Fitting a minibinder to the helices of FliJ

How can a small protein grip a surface where greasy side chains lie among charged ones? This site on flagellar FliJ from Alphaproteobacteria mixes leucines and isoleucines with glutamates, lysines and arginines. Covering hydrocarbon is generally favorable, but covering a charge costs it its water.

The target sequence is MKKIKVLDLMTKRHGISRMRAAEVLNKLDNELENCRRITDELNELANEKSNTTEVSTSYLFQAERYLVMKLMAQKEILLNRQDYLSDEISSASKNVSAIQSKIDFINELKLQKLGELKAKQQDFEEQELQTMKKR

The starting binder, 83 residues long, is DSSSSSSSSSSSSAIHAFLKRIYRIMKFLADQSGDDDPEISRALRKARDALEDDNPEALKKAIELLFKIAKSKGGAFFFPFSQ

The predicted pose of the binder on its target:
Amino acid sequence: MKKIKVLDLMTKRHGISRMRAAEVLNKLDNELENCRRITDELNELANEKSNTTEVSTSYLFQAERYLVMKLMAQKEILLNRQDYLSDEISSASKNVSAIQSKIDFINELKLQKLGELKAKQQDFEEQELQTMKKR
Amino acid sequence: DSSSSSSSSSSSSAIHAFLKRIYRIMKFLADQSGDDDPEISRALRKARDALEDDNPEALKKAIELLFKIAKSKGGAFFFPFSQ
Repeated sequence: MKKIKVLDLMTKRHGISRMRAAEVLNKLDNELENCRRITDELNELANEKSNTTEVSTSYLFQAERYLVMKLMAQKEILLNRQDYLSDEISSASKNVSAIQSKIDFINELKLQKLGELKAKQQDFEEQELQTMKKR
Repeated sequence: DSSSSSSSSSSSSAIHAFLKRIYRIMKFLADQSGDDDPEISRALRKARDALEDDNPEALKKAIELLFKIAKSKGGAFFFPFSQ
């Protein structure tokens, strides 16, 4: 009984750890998605300003192209951020899986212990029944 | 006349939308740097206020200020330079 209670407490503790690890993973996933969205927006701006045949060859159009070119110089920062986040997500995912493996192992131990207690209870009840027959 | 779907009204709206997209990208880059440079923070607040006020001239000025700050940082645009 006490050993099963300890296993229950360990499962609850690891369950909290898994939940916290999953929250970290979700945050990283959202950050990567946002970083990809910004990178895509920058690429779209660059394509729009390089492909336009509009009459806006004015100072304003040149200023817009200048701004986009300056941002494209920063594209490498965005790509490096994506690589960094991908690595962090891989590590966080492994952490979640490792915690889940601990929970699975403890649950197997619980099932073994419950089976042992059930067998002992059945043996006790059979002995109790036989004692009643003699009497 | 120019009161119909005029090009000047259309051009002003298109420029505002373009500047809004630029602001979005610049804010993200600044947030990634983790740099709490007061000049960058002030310029970003001016850009945010201009967007809330629907004021494309103020937005243009705030974005130009951000690029000026980036130029003065010697190519470490919104990014701490420490390798």

All structures and changes in binding described here come from computation, not measurement. The binder approaches FliJ with its first and third helices and a loop. Each trial makes substitutions in the parent, the best binder so far, which stays in place unless a variant improves on it.

What happens when Arg24 changes to Tyr in the first helix?

Prediction: Affinity is expected to stay about the same. Arg24 forms a salt bridge with target Glu41 but also lies near the like charge of target Arg37, whereas Tyr only grazes target Ile38. Losing an attraction and a repulsion together may even out.

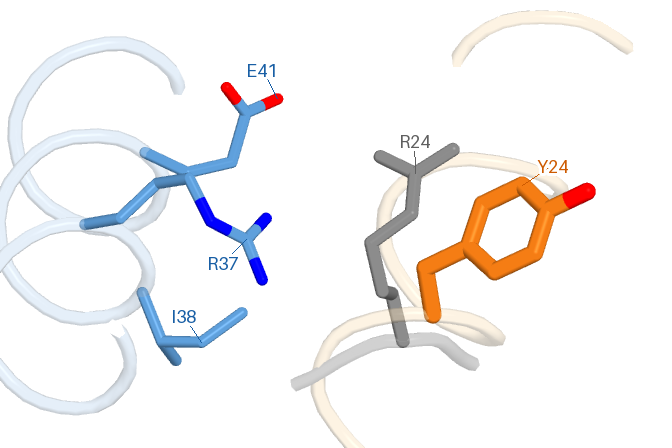
Arg24 to Tyr beside target Arg37, Ile38 and Glu41, with the old side chain gray, the new one orange and target residues blue. The close-ups each come from a single predicted structure, whose polar contacts are dashed; only those that persist from model to model count as bonds in the text.

How does the binder fare with Phe28 to Ser?

Prediction: The predicted effect is neutral. The ring lies against target Cys35, Ile38 and Leu78, of which Ser reaches only Ile38. The binder shifts, however, bringing its Leu29 to target Ile38 and its Gln32 to target Cys35 and the Glu31 backbone, which may compensate.

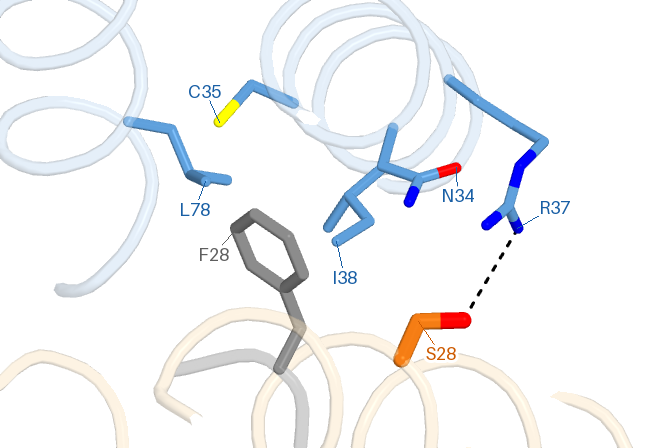
Phe28 to Ser near target Cys35, Ile38 and Leu78.

What does Ile25 to Thr do?

Prediction: Little change in affinity is expected. Ile25 nestles among target Ile38, Glu41, Leu42 and Leu71, while the smaller, more polar Thr meets target Leu67 and Leu71. The binder docks differently, so this says little about Thr in the original setting.

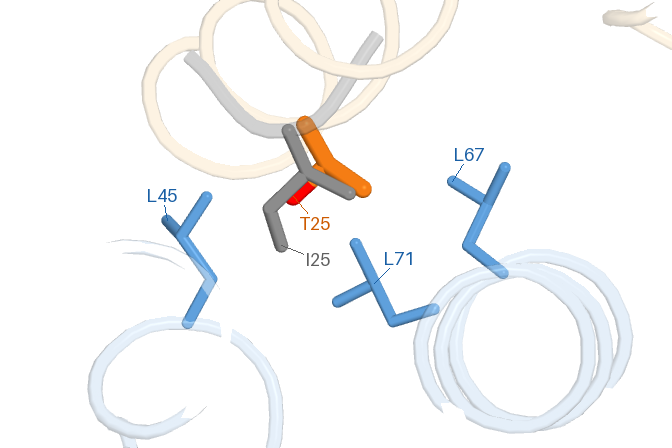
Ile25 to Thr near target Leu45, Leu67 and Leu71, with the old binder overlaid on the new pose.

What follows from combining Arg21 to Ala, Phe28 to Leu and Phe67 to Glu?

Prediction: The set is expected to reduce affinity, and no reliable arrangement emerges. Ala cannot reproduce the salt bridges from Arg21 to target Glu41, Glu44 and Glu48. Position 28 loses its ring, and a charge replaces the third-helix ring that covers target Leu67 and Leu71. Any of these could contribute.

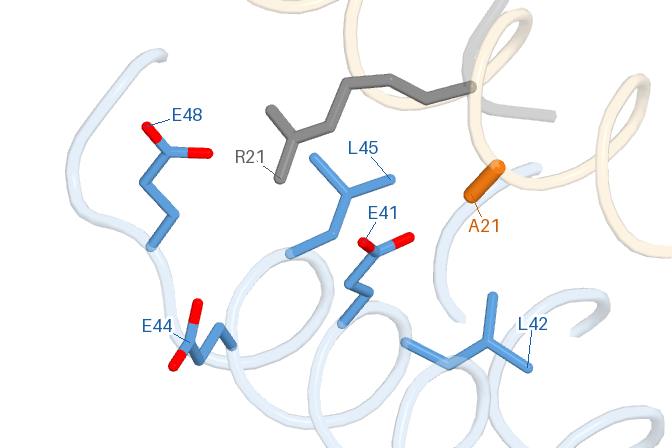
Arg21 to Ala with target Glu41, Glu44, Leu45 and Glu48.

What is the effect of Leu29 to Phe?

Prediction: This substitution is predicted to stabilize the complex. Phe keeps the contacts with target Gln74 and Leu78 and adds Leu71, suggesting that the larger side chain covers more of this greasy patch. The pose also shifts, bringing binder Ile22 against target Leu45. This variant becomes the parent.

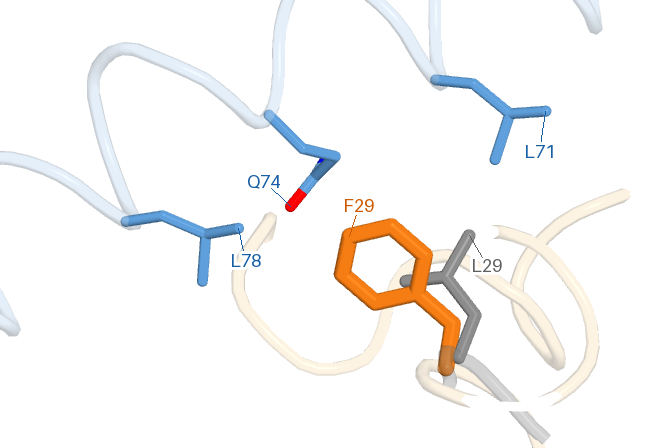
Leu29 to Phe beside target Leu71, Gln74 and Leu78, with the old binder overlaid on the new pose.

How does Phe67 to Tyr affect the third helix's contacts and the binding?

Prediction: There is no clear predicted gain or loss. As the binder shifts, the ring leaves target Leu60, Glu64 and Val68 for Ala63 and Tyr66, keeping Leu67. One set of contacts seems to replace another of similar value, and the parent keeps Phe.

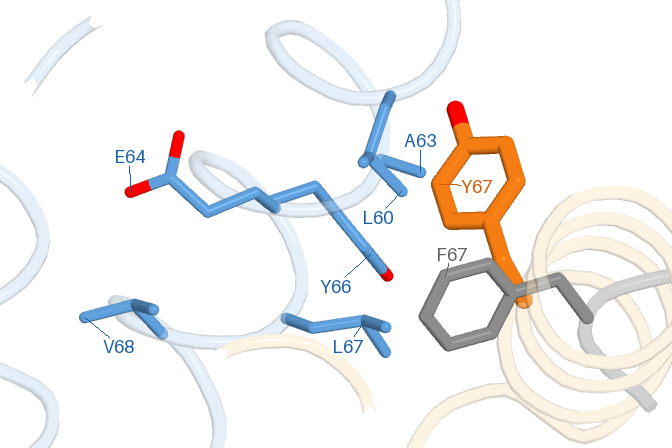
Phe67 to Tyr among target Leu60, Ala63, Tyr66 and Leu67.

What happens with Phe29 to Asp?

Prediction: The predicted loss is large, and the binder finds no dependable pose. A carboxylate probably pays heavily to shed water beside target Leu71 and Leu78, where the hydrocarbon side chains of Leu and Phe are both accommodated.

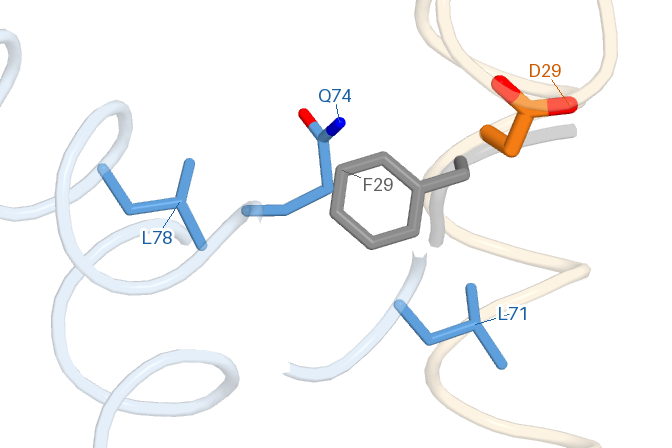
Phe29 to Asp near target Leu71, Gln74 and Leu78, with the variant overlaid on the earlier pose.

How does Arg21 to Ile turn out?

Prediction: It is expected to reduce affinity sharply, leaving the docking uncertain. In the parent, Arg21 lies along target Leu45 and pairs with target Glu41 and Glu48. Ile offers hydrocarbon but nothing for those acids, which likely explains the loss.

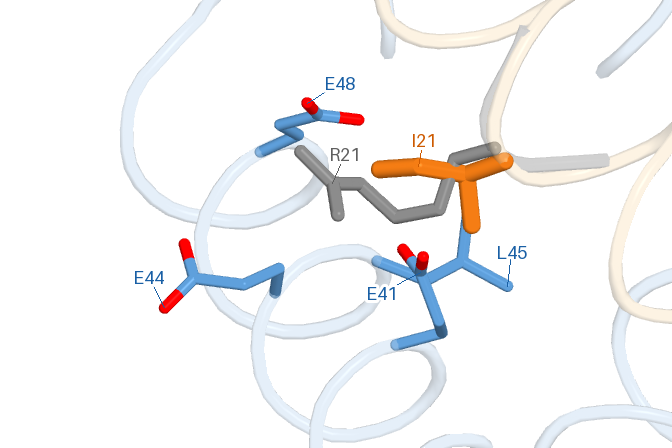
Arg21 to Ile facing target Glu41, Glu44, Leu45 and Glu48.

What do Ile15 to Arg, Arg21 to Glu and Phe81 to Leu do together?

Prediction: The predicted effect is strongly negative, with no trustworthy pose. Ile15 only brushes target Glu54, while Phe81, in the loop, rests on target Ile77, Leu78 and Arg81. Placing Glu21 among the target's glutamates is a plausible cause, but the trial cannot separate the substitutions.

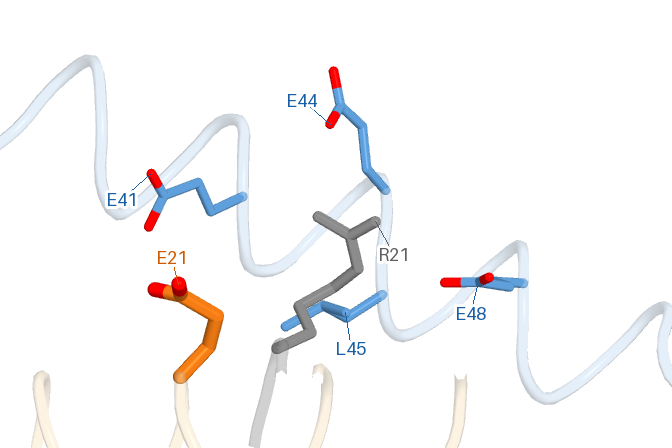
Arg21 to Glu with target Glu41, Glu44 and Glu48.

What about Arg21 to Lys?

Prediction: Lys is predicted to destabilize the complex despite keeping the charge. It pairs with target Glu44 and Glu48 and still touches Leu45, but loses Glu41. Arginine's longer reach and broad guanidinium group may span this acidic cluster better.

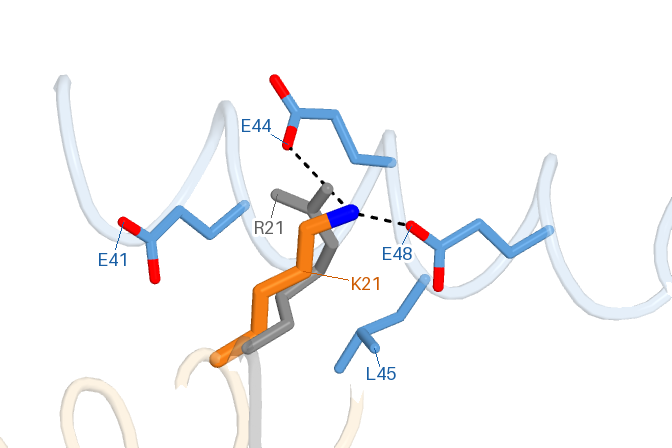
Arg21 to Lys beside target Glu41, Glu44, Leu45 and Glu48.

What comes of Ile22 to Val, Ile25 to Tyr and Phe79 to Ile?

Prediction: A large loss is predicted, and no convincing complex forms. In the parent, Ile22 touches target Leu45, Ile25 sits among target Leu42, Leu45 and Leu71, and Phe79 meets target Lys70 and Gln74. Tyr could crowd that leucine patch, though the two smaller replacements may also matter.

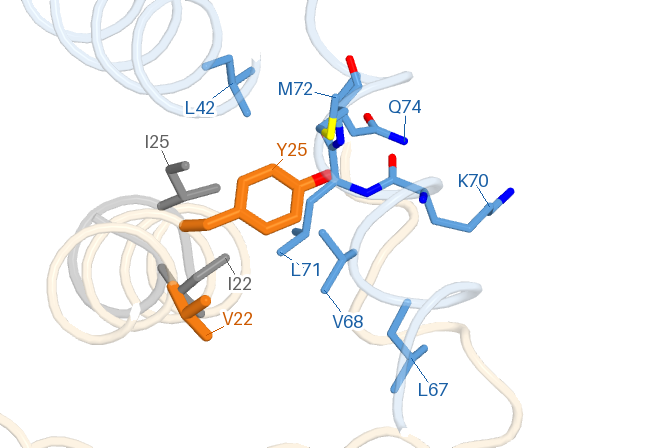
Ile25 to Tyr and Ile22 to Val near target Leu42, Leu67 and Leu71, with the variant overlaid on the earlier pose.

What does Ile63 to Leu do in the third helix?

Prediction: Expected affinity is essentially unchanged. Ile63 touches target Leu60, whereas Leu makes no persistent contact with FliJ. That contact apparently contributes little.

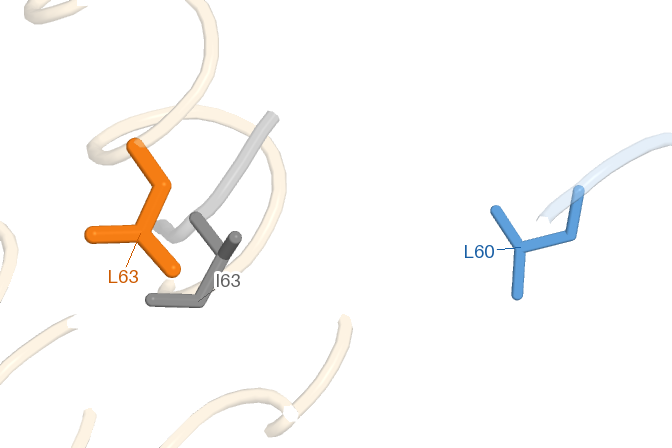
Ile63 to Leu near target Leu60.

How do Phe18 to Lys, Phe28 to Tyr and Phe29 to Leu act together?

Prediction: They are expected to enhance affinity. In a shifted pose, Lys18 keeps contact with target Leu45, gives up Val55 and Phe61, and forms a salt bridge with Glu48. Tyr28 still covers target Ile38 and Leu78, and its hydroxyl allows a hydrogen bond to target Arg81. The restored Leu29 meets target Ile77 and Leu78. The new polar pairings may help, but credit belongs to the set, which is carried forward whole as the parent.

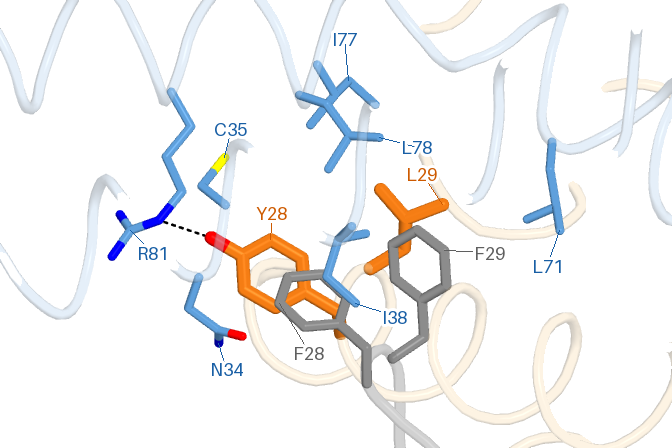
Phe28 to Tyr and Phe29 to Leu among target Ile38, Ile77, Leu78 and Arg81.

What is the result of Tyr28 to His?

Prediction: His is predicted to destabilize the complex severely, with no settled pose. The smaller, more polar ring may poorly replace Tyr against target Cys35, Ile38, Leu78 and Arg81. Yet Ser is tolerated here in the starting binder, so size and polarity alone do not explain the result.

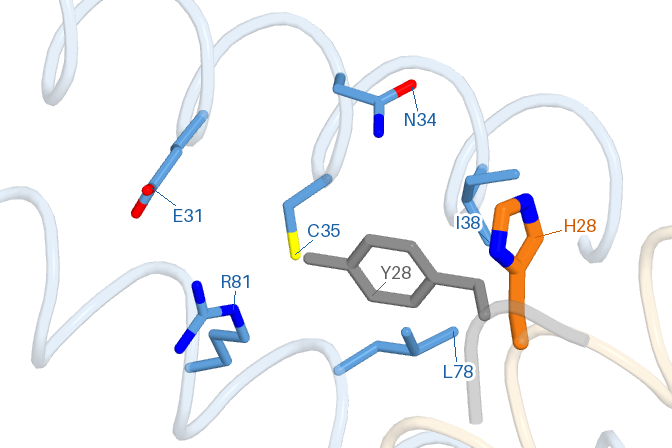
Tyr28 to His near target Cys35, Ile38, Leu78 and Arg81, with the variant overlaid on the earlier pose.

How does the binder respond to Arg21 to Tyr?

Prediction: The predicted effect is negative. The binder docks differently, with Tyr hydrogen bonding to the backbone of target Leu45 and Lys49 and reaching Glu64 and Val68. These contacts apparently fail to replace the salt bridges to target Glu44 and Glu48.

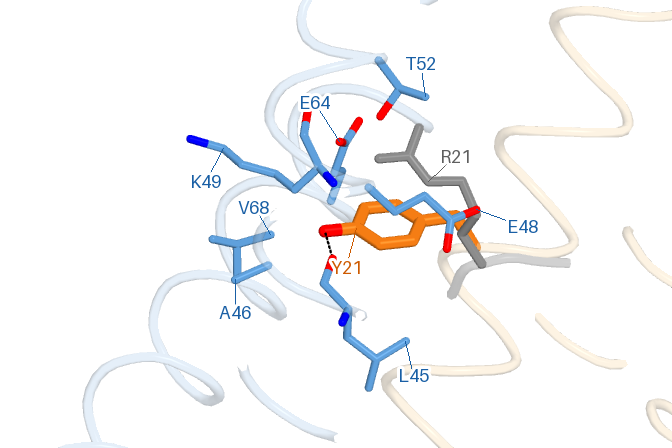
Arg21 to Tyr near target Leu45, Glu48 and Lys49, with the old binder overlaid on the new pose.

What happens when Leu66 changes to Ala in the third helix?

Prediction: A loss of affinity is expected. Leu66 only skims target Leu67, and Ala has no lasting contact. Elsewhere, binder Tyr28 loses its packing against target Arg81, and binder Leu29 leaves target Ile77. Leu66 may help position the binder's helices, since its direct contact hardly explains the loss.

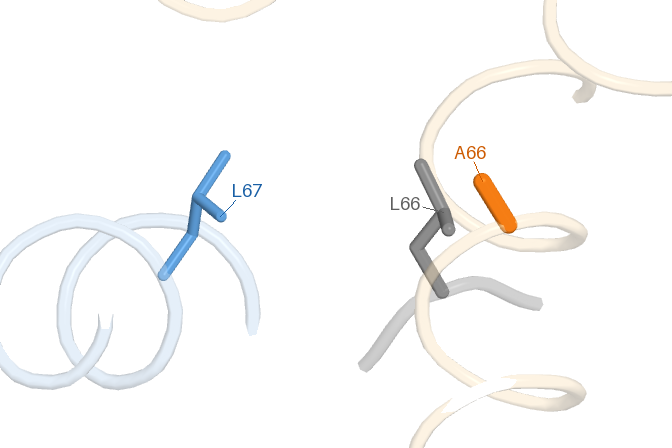
Leu66 to Ala beside target Leu67.

What do Glu64 to Asp, Gly75 to Val and Phe77 to Ser do in combination?

Prediction: They are expected to reduce affinity greatly. Asp64 loses touch with target Tyr59, Val75 loses glycine's faint contacts with target Lys70 and Gln74, and Ser77 gives up target Leu67, barely reaching Gln74. Binder Phe67 also leaves target Ala63 and Tyr66. Lost packing or a stiffer loop could be responsible, but no substitution is isolated.

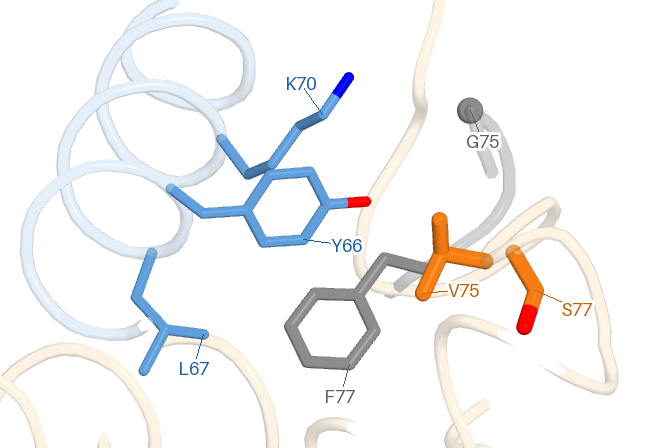
Phe77 to Ser and Gly75 to Val near target Tyr66, Leu67 and Lys70.

What does Phe67 to Tyr do in the present parent?

Prediction: Here it brings a predicted gain and is kept. The ring stays against target Tyr59, Ala63 and Tyr66 and leaves Gln62. Binder Ile22 and Ile25 gain contact with target Leu45, while binder Tyr28 loses its hydrogen bond to target Arg81. The new hydroxyl has no evident partner, so the benefit may come from how the whole binder sits. The earlier neutral result shows that a substitution's value can depend on its parent.

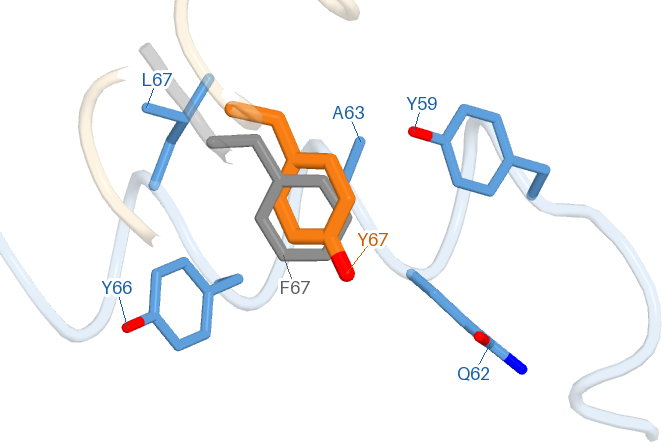
Phe67 to Tyr among target Tyr59, Gln62, Ala63 and Tyr66.

This variant is the best overall, with a confidently modelled interface and a large predicted gain over the start. It differs from the start by Phe18 to Lys, Phe28 to Tyr and Phe67 to Tyr.

Its sequence is DSSSSSSSSSSSSAIHAKLKRIYRIMKYLADQSGDDDPEISRALRKARDALEDDNPEALKKAIELLYKIAKSKGGAFFFPFSQ

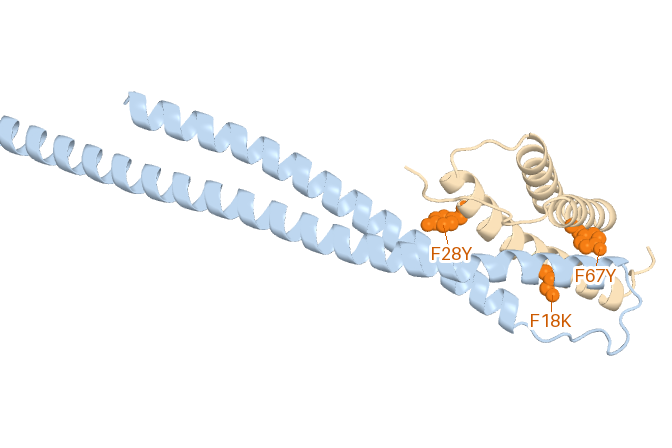
The whole final complex, with the target pale blue, the binder pale orange and side chains that differ from the start as orange spheres.

The predictions favor a binder that covers FliJ's hydrocarbon and offers positive charge to the acids beside it. The clearest preference is for Arg21, facing target Glu41, Glu44 and Glu48, where even Lys falls short. Lys18, which ends up paired with target Glu64, fits this pattern, although it is never tested alone.

In the first helix, Ile22 and Ile25 cover target Leu45, with Ile25 also reaching Ile38, Leu42 and Leu71. Tyr28 lies over target Ile38 and Leu78, and position 29 suits a hydrophobic Leu or Phe. In the third helix, the predictions favor keeping Leu66 and placing Tyr67 against target Tyr59, Ala63 and Tyr66. They argue against replacing Arg21, putting Asp at 29 or His at 28, and trimming Leu66 merely because it makes little contact.